# Mutating a minibinder against a Bacteroidales Bro-N domain-containing protein

Target, the Bro-N domain-containing protein: MFQTFLINGKNKRYAMIKIGNFEIEYDRNAPERVAVKIETDKNGEVWLSKCDIARAYDVFVQSVNAGLKSLAKTGDFDEYTDVRVEHFIYNGKNCSTDLYGLKTIVALGFRMKGLKCEAFRKWAARRLAESFEAKKNTVILCMTGEKRKGLN

Starting binder: PPDDDDFSYDEALRRAWAELAGGDPDGEPDPDADPDAYTAGWFPEDREWHREKIRAYQERVRRERERR

Co-folded model of the target and the binder:
């Protein structure tokens, strides 16, 4: 059981160490049924700790660290703008943890190895392809704006 | 005031990994290390998950070494 609490520190009786949630439902006996559940707050935001991300993808925390370094190298993550530092009291100590937003969480799924990461990537690719096929009928009318009537 | 004497949970995670990997933060865990040795004071859910994940890795490495 994960326990989250704040004791008088920020004028809050109760503080979430995370905002929203991100889960990958994966069944080895039915891998095609992989489902990704994203629960956002009222602003459409998700903020998770490194441990939350590691659990979601079933990877070591070091894999999350390596993924973040990889994203930073390609300009897809900036630790000064894409991180929210959350402060709290735990076991009588002042503590802090970094939280990462939904954009970063999704991007990490494409940088890390593991069965849940692979499942996530296949799910995402399928969803994108399905969306593109529906849009393809509409987009063909828009994207090919150049008149190639002799061909079609 | 700044909490620069705060316990950084993220730094504790990094240290635990480096210790399990023989001092190399980019290394792989020692197959014989105690996965609980460096995680005292962690949130119970994080500690339990970490332990189970590390133990599975250590068992896989031992099996691979025996096949050699």
């Amino acid at each position: 059981m994960f326990q989250t609490f704040l004791i008088n520190g920020k004028n809050k009786r109760y503080a979430m160490i995370k905002i929203g949630n991100f889960e990958i439902e994966y069944d080895r006996n039915a891998p095609e049924r992989v489902a990704v559940k994203i629960e956002t707050d009222k602003n459409g935001e998700v903020w998770l700790s490194k441990c939350d991300i590691a659990r979601a993808y079933d990877v070591f925390v070091q894999s999350v660290n390596a993924g973040l370094k990889s994203l930073a190298k390609t300009g897809d993550f900036d630790e000064y703008t894409d991180v929210r530092v959350e402060h709290f009291i735990y076991n009588g100590k002042n503590c802090s943890t970094d939280l990462y937003g939904l954009k970063t969480i999704v991007a990490l799924g494409f940088r890390m190895k593991g069965l849940k990461c692979e499942a996530f990537r296949k799910w995402a690719a399928r969803r994108l392809a399905e969306s593109f096929e529906a849009k393809k009928n509409t987009v063909i009318l828009c994207m090919t704006g150049e008149k190639r009537k002799g061909l079609n | 005031p700044p909490d620069d004497d705060d316990f950084s949970y993220d730094e504790a995670l990094r240290r635990a990994w480096a210790e399990l990997a023989g001092g190399d933060p980019d290394g792989e865990p020692d197959p014989d290390a105690d996965p609980d040795a460096y995680t005292a004071g962690w949130f119970p859910e994080d500690r339990e998950w970490h332990r189970e994940k590390i133990r599975a890795y250590q068992e896989r490495v031992r099996r691979e070494r025996e096949r050699r």

All structures and binding effects below were computed, and none was measured.

## F7Y/E45Q

The model suggested that F7Y/E45Q may make the binder more potent than the starting design. At binder loop position 7, tyrosine kept phenylalanine's packing against target Cys95 and its backbone hydrogen bond to Ser96, though not the one to Asn94. In the binder's second helix, Gln45 still lay against target Arg55 but gave up glutamate's salt bridge. These contacts don't explain the gain, and neither mutation was tested alone. This candidate became the parent, the design on which further mutations were made.

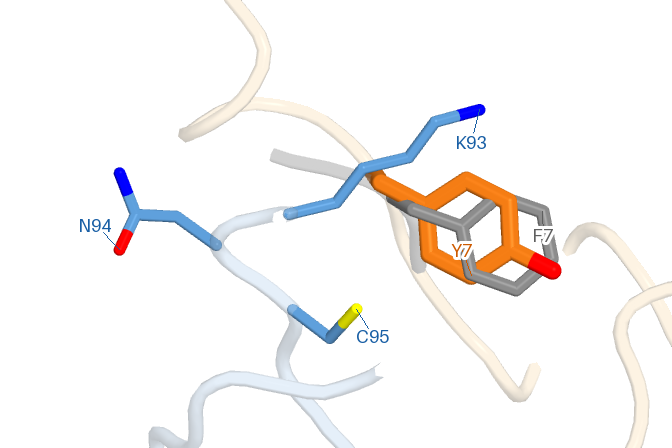
F7Y beside target Lys93, Asn94 and Cys95, with the old side chain gray, the new one orange and target residues blue. Only one of the repeated predictions is pictured each time, with dashes for its possible hydrogen bonds; the text counts only contacts that most of the models share.

## D4R/Y57R

By the model's reckoning, D4R/Y57R was a weaker binder than the parent. Binder loop residue Asp4 had only grazed target Lys93 and Asn94, and arginine grazed just Asn94. In the second helix, Arg57 leaned on target Phe60 as tyrosine had. A positive charge near Lys93 or the loss of an aromatic partner for Phe60 could be responsible.

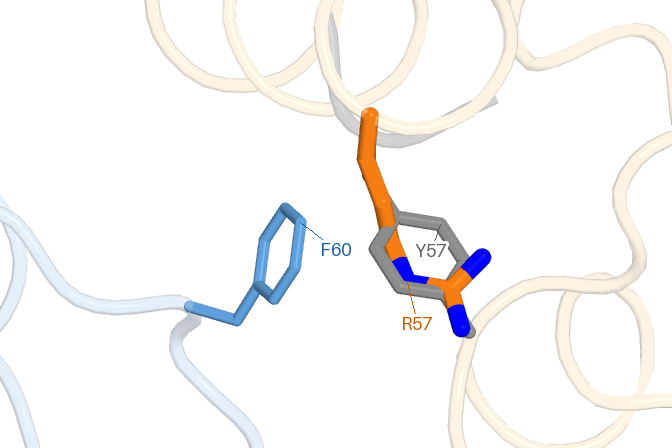
Y57R with target Phe60.

## D46E/W49Y

D46E/W49Y likely disfavored complex formation, and by a wide margin. In the parent's second helix, Asp46 touched target Cys51 and formed a salt bridge with Arg55, while Trp49 rested against Arg55 and Asp58. The candidate had no reliable docked structure, so its contacts couldn't be read. A longer acid and a smaller ring may fit poorly around Arg55, but their effects can't be separated here.

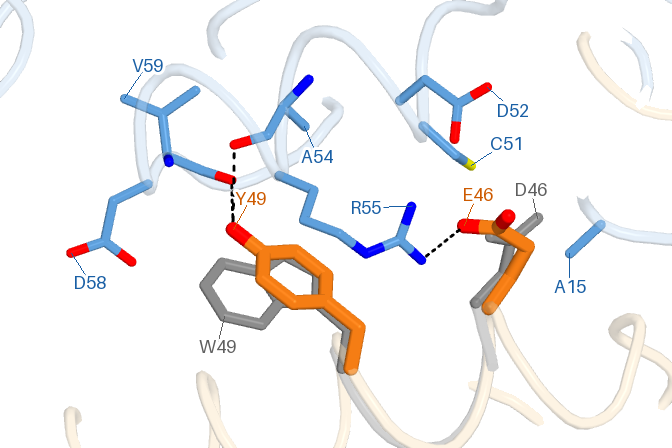
D46E/W49Y with target residues including Cys51, Arg55 and Asp58.

## D4L/D10I

Built from the parent, D4L/D10I came out as much the weaker binder in the prediction. Asp10, in the binder's first helix, had formed a salt bridge with target Lys50 and hydrogen bonds to Thr97 and the Asp98 backbone. Isoleucine's side chain can do none of that, and neither it nor Leu4 held a lasting contact. The binder shifted, and its Tyr7 and Tyr9 lost their backbone bonds to target Ser96. Since Asp4 had contributed so little contact, D10I is the likelier cause.

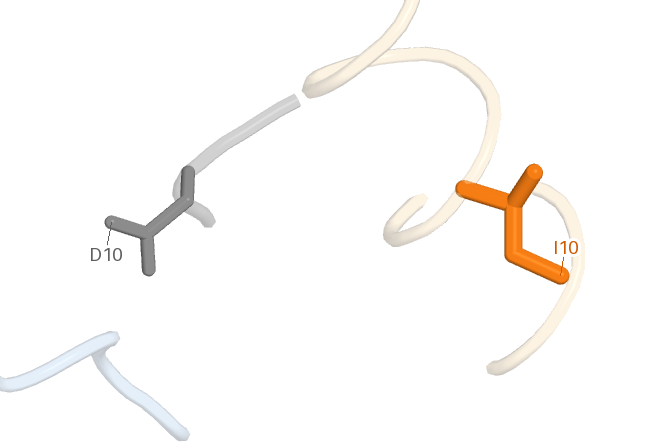
D10I, with the old binder laid onto the new pose and no target residue close enough to draw.

## D46K

Benchmarked against the parent, D46K ranked far lower for predicted binding. The model could not place this candidate with confidence. Binder Asp46 had paired with target Arg55, so lysine presumably turned attraction into repulsion. The target's acidic Asp52 was also nearby, but evidently did not make a positive charge welcome.

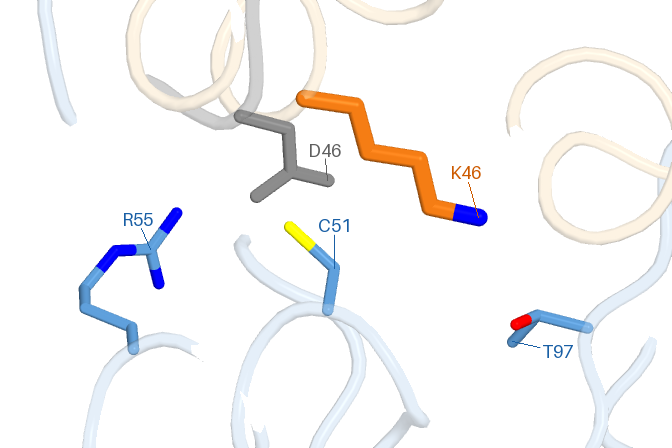
D46K with target Cys51, Arg55 and Thr97.

## S8A/K53L

Relative to the parent, S8A/K53L greatly weakened the modelled association. Binder loop residue Ser8 had only brushed target Ser96. Lys53, in the second helix, had lain along target Asp58, Val59 and Phe60, bonding to both the carboxylate and the backbone of Asp58. No dependable binding mode emerged. Leucine cannot replace those polar bonds, although losing the binder's serine may also have mattered.

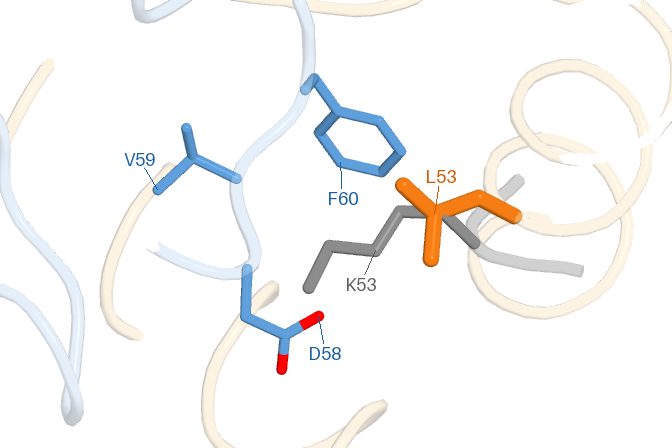
K53L with target Asp58, Val59 and Phe60.

## K53R/Y57R

K53R/Y57R may leave the binder about as potent as the parent, according to the model. Binder Arg53 kept the salt bridge to target Asp58 but not the backbone hydrogen bond, and both new arginines lay against Phe60. Binder Trp49 gained contact with target Ala54 and Val59. This suggests that either long, basic side chain can serve at 53, and that Y57R is tolerable in some combinations. The parent was retained.

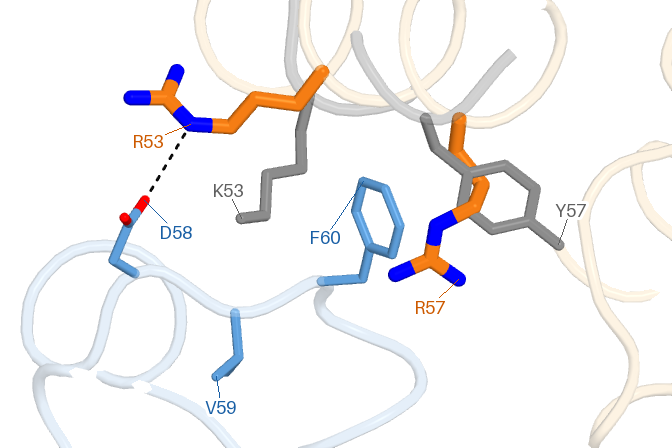
K53R/Y57R with target Asp58, Val59 and Phe60.

## D26Y

As the model judged it, D26Y was a far weaker binder than the parent. Binder loop residue Asp26 had formed a salt bridge with target Lys69. Tyrosine instead touched target Lys113 and hydrogen-bonded through its backbone to Ser63, in a shifted pose that cost binder Tyr7 and Tyr9 their backbone bonds to target Ser96. The charge pair probably helped hold the binder in register.

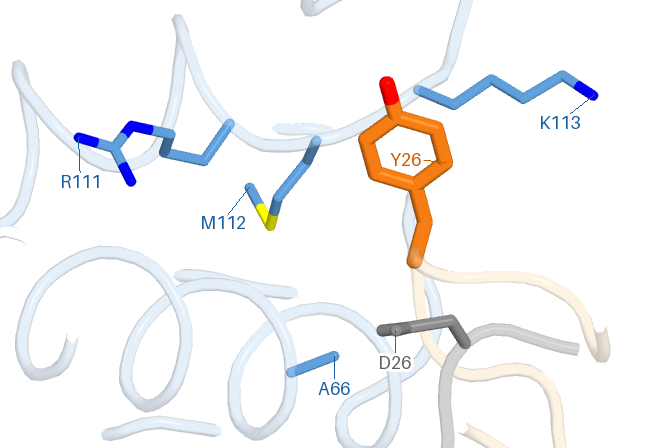
D26Y, with the old binder laid onto the new pose, near target Ala66, Arg111, Met112 and Lys113.

## W17Y/F43Y

W17Y/F43Y was predicted to disfavor complex formation strongly. In the binder's first helix, Trp17 had covered target Phe60 and Gln62, whereas tyrosine touched Val61 and Gln62. At binder loop position 43, tyrosine kept target Phe88 and Tyr90 but lost Ile17. The salt bridge from binder Asp10 to target Lys50 also disappeared. Each mutation gave up a hydrophobic partner, so either could have contributed.

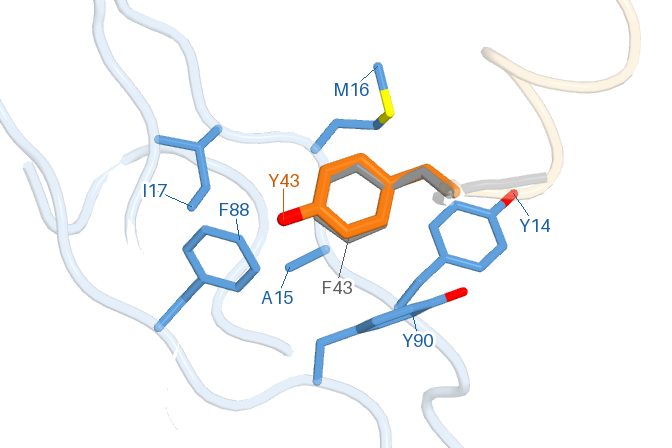
F43Y with target residues including Ile17, Phe88 and Tyr90.

## F43R

The F43R candidate, made from the parent, was computed to be by far the weaker binder. Binder Phe43 had nestled among target Ile17, Phe88 and Tyr90, and with arginine there the model found no convincing arrangement. Burying a charge in this largely nonpolar patch was probably too costly.

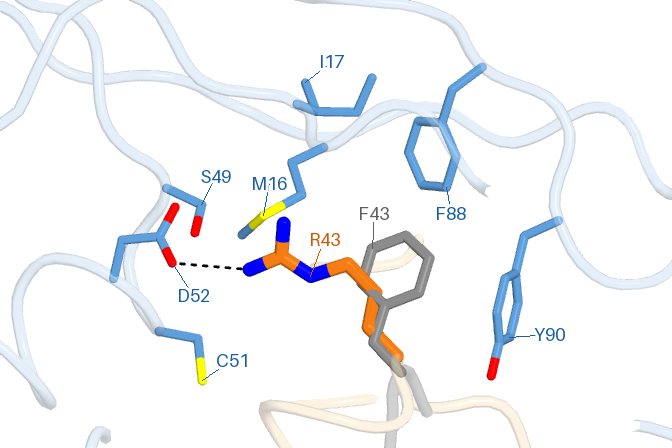
F43R with target residues including Ile17, Phe88 and Tyr90.

## W17F

Set against the parent, W17F ranked much lower in computed binding. Like tyrosine before it, binder Phe17 touched target Val61 and Gln62 but no longer Phe60. The pose moved, breaking the salt bridges from binder Asp10 to target Lys50 and from binder Asp26 to target Lys69. Tryptophan's larger double ring seems necessary to reach Phe60 and seat the binder.

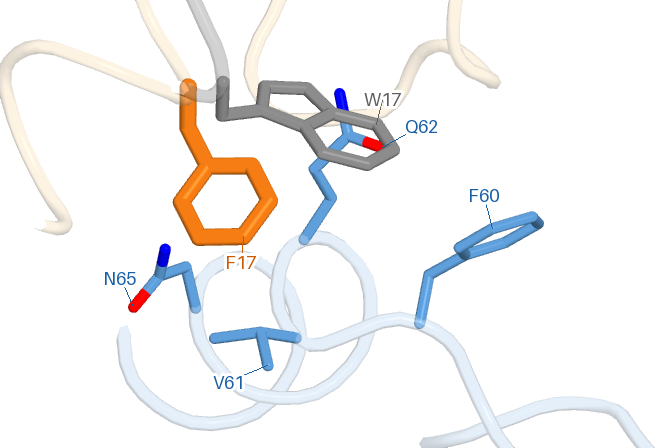
W17F with target Phe60, Val61, Gln62 and Asn65.

## S8A/P29A

Compared with the parent, S8A/P29A sharply weakened the predicted association. Binder loop residue Pro29 had rested on target Phe60, but neither new alanine made a stable contact. The binder moved and lost its salt bridges to target Lys50 and Lys69. Proline may have stiffened the loop as well as supplying surface. However, both candidates carrying S8A fared badly, so that mutation can't be ruled out.

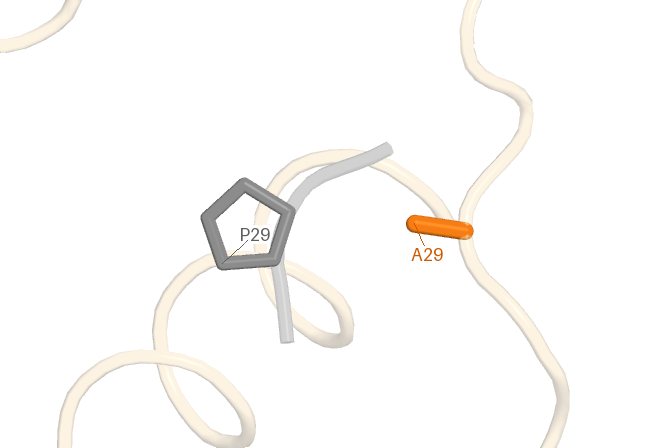
P29A, with the old binder laid onto the new pose and no target residue near enough to show.

## F43L/D46E

The prediction was that F43L/D46E may make the binder less potent than the parent. Binder Leu43 reached only target Tyr90, losing Ile17 and Phe88, and binder Asp10 lost its salt bridge to target Lys50. Glu46 reproduced aspartate's contacts with target Cys51 and Arg55. That points tentatively to leucine underfilling the patch, and hints that W49Y was the larger problem in D46E/W49Y.

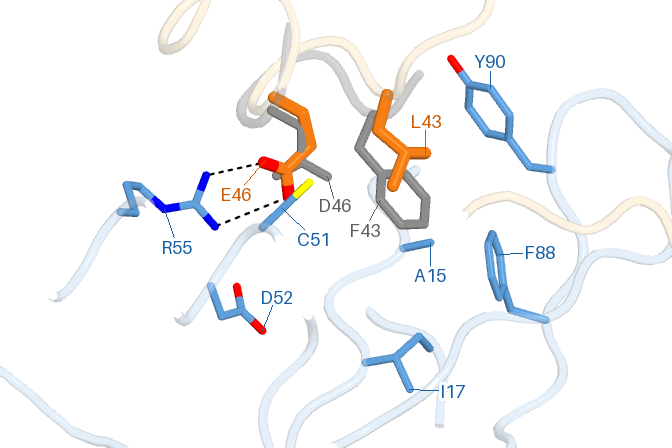
F43L/D46E with target residues including Cys51, Arg55, Phe88 and Tyr90.

## R14E

By the model's estimate, R14E was a stronger binder than the parent. Arg14, in the binder's first helix, had no persistent target contact, and glutamate only skimmed target Asn65. Elsewhere, binder Trp17 gained target Val61, and binder Trp49 gained target Ala54 and Val59. The direct contact explains little, but a negative charge may suit a surface bearing the target's Lys50 and Lys69. This candidate became the parent, carrying F7Y/E45Q/R14E.

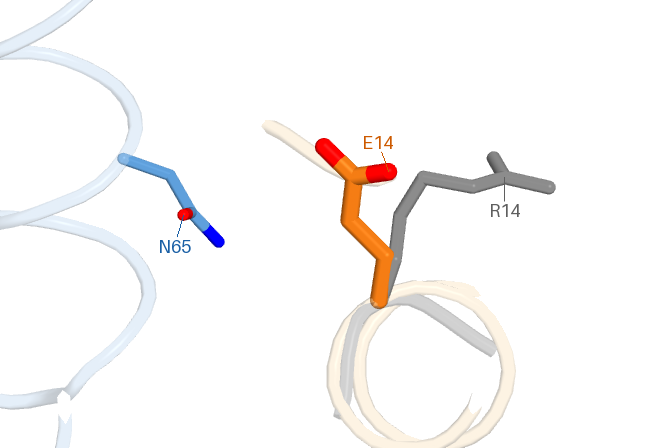
R14E with target Asn65.

## F43M

F43M likely disfavored complex formation relative to the new parent. There, binder Phe43 contacted target Phe5, Phe88 and Tyr90, and methionine kept only the last two. Binder Asp26 also lost target Lys69, and binder His50 lost its contacts with target Phe60 and Val61. A flexible hydrophobic chain apparently filled this aromatic patch less well than a flat ring.

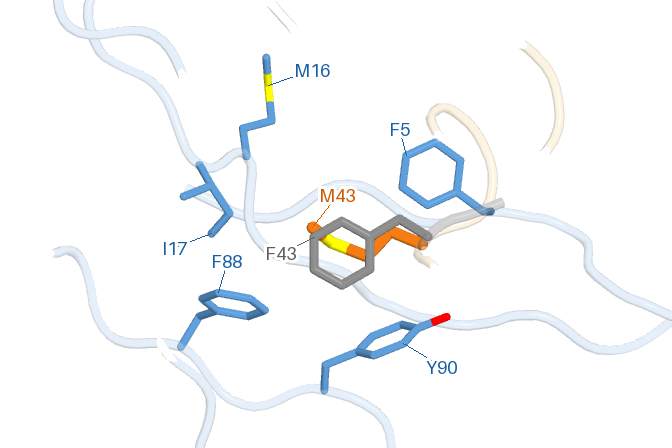
F43M with target residues including Phe5, Phe88 and Tyr90.

## F43L/D46N

Derived from the parent, F43L/D46N was modelled as the weaker binder of the two. Binder Leu43 touched target Phe5 and Phe88 but missed Tyr90, again covering only part of the patch. Neutral Asn46 stayed against target Cys51 without the salt bridge to Arg55, and binder Asp26 lost its bridge to target Lys69. Both mutations plausibly cost something.

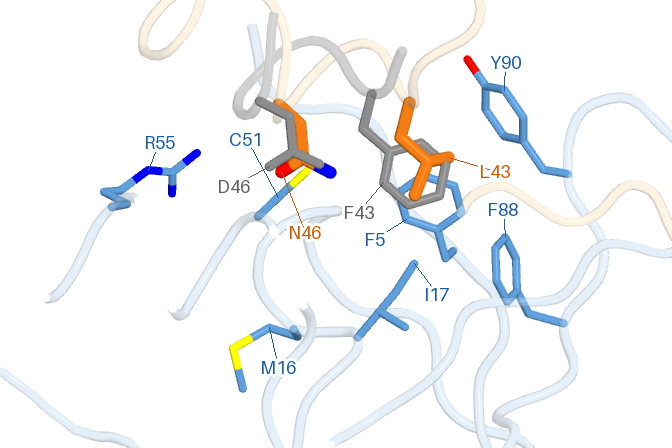
F43L/D46N with target residues including Phe5, Arg55, Phe88 and Tyr90.

## Y9F

Next to the parent, Y9F ranked far lower for expected binding. At the start of the binder's first helix, phenylalanine kept tyrosine's backbone bond to target Ser96 but packed against Phe88 and Cys95 instead of Thr97. Binder Glu14 even gained a salt bridge to target Lys50. The missing hydroxyl may have let the ring settle differently, but the contacts don't account for so large a drop.

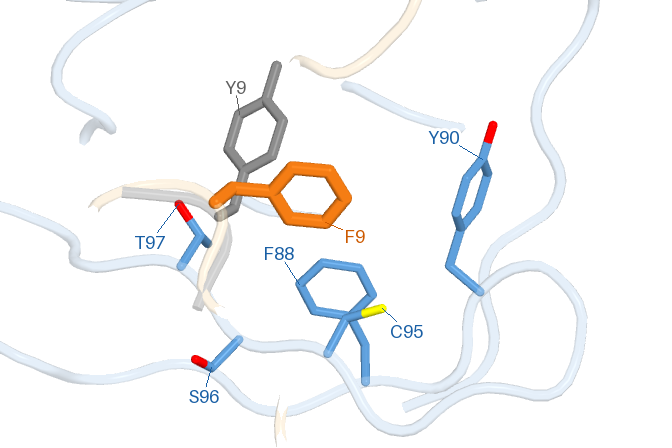
Y9F with target Phe88, Tyr90, Cys95, Ser96 and Thr97.

## E28Q

Relative to the parent, E28Q weakened the computed association. Binder loop residue Glu28 had made only glancing contact with target Phe60 and Gln62, and glutamine made none consistently. Binder Pro29 and His50 both lost target Phe60, and binder Trp17 lost target Val61. The charge may have helped position the loop, an indirect role that the contacts can't confirm.

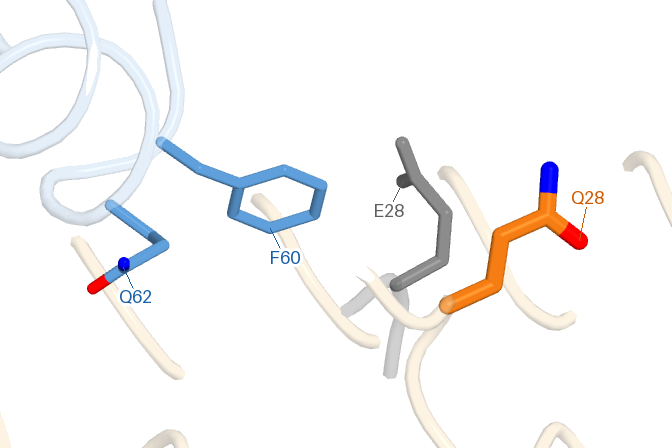
E28Q with target Phe60 and Gln62.

## What the predictions favor

The best design was F7Y/E45Q/R14E, with a confidently modelled interface and far better predicted binding than the start.

Final binder: PPDDDDYSYDEALERAWAELAGGDPDGEPDPDADPDAYTAGWFPQDREWHREKIRAYQERVRRERERR

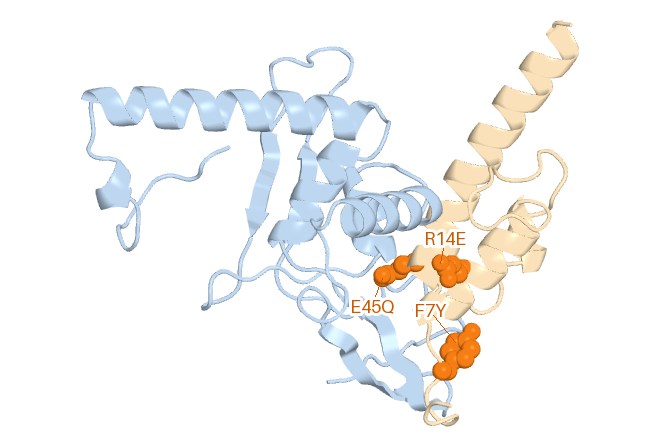
The final complex, with the target pale blue, the binder pale orange and the side chains that differ from the start as orange spheres.

The predictions favor generous nonpolar cover for two target patches. Around target Phe60, the binder supplied Trp17, Pro29, His50, Ile54 and Tyr57, with Trp49 against the adjoining Ala54 to Val59 stretch. Tryptophan was preferred at 17, while 57 looked more forgiving. Target Phe5, Phe88 and Tyr90 were best served by phenylalanine at binder 43, since every candidate replacing it scored lower.

They also favor matched charges: binder Asp10 with target Lys50, binder Asp26 with target Lys69, binder Asp46 with target Arg55, and binder Lys53, or perhaps arginine, with target Asp58. Acids were preferred at binder 14 and 28 despite little direct contact. Not every salt bridge was needed, as binder Gln45 ended up against target Tyr14 and Met16.

Finally, the modelled interface relied on backbone bonds from binder Tyr7 and Tyr9 to the target strand at Asn94 and Ser96, with tyrosine clearly preferred over phenylalanine at 9. The changes to avoid, on these predictions, are shrinking the ring at binder 17, putting a positive charge at 43 or 46, and swapping the charges at 10, 26 or 53 for hydrophobic side chains.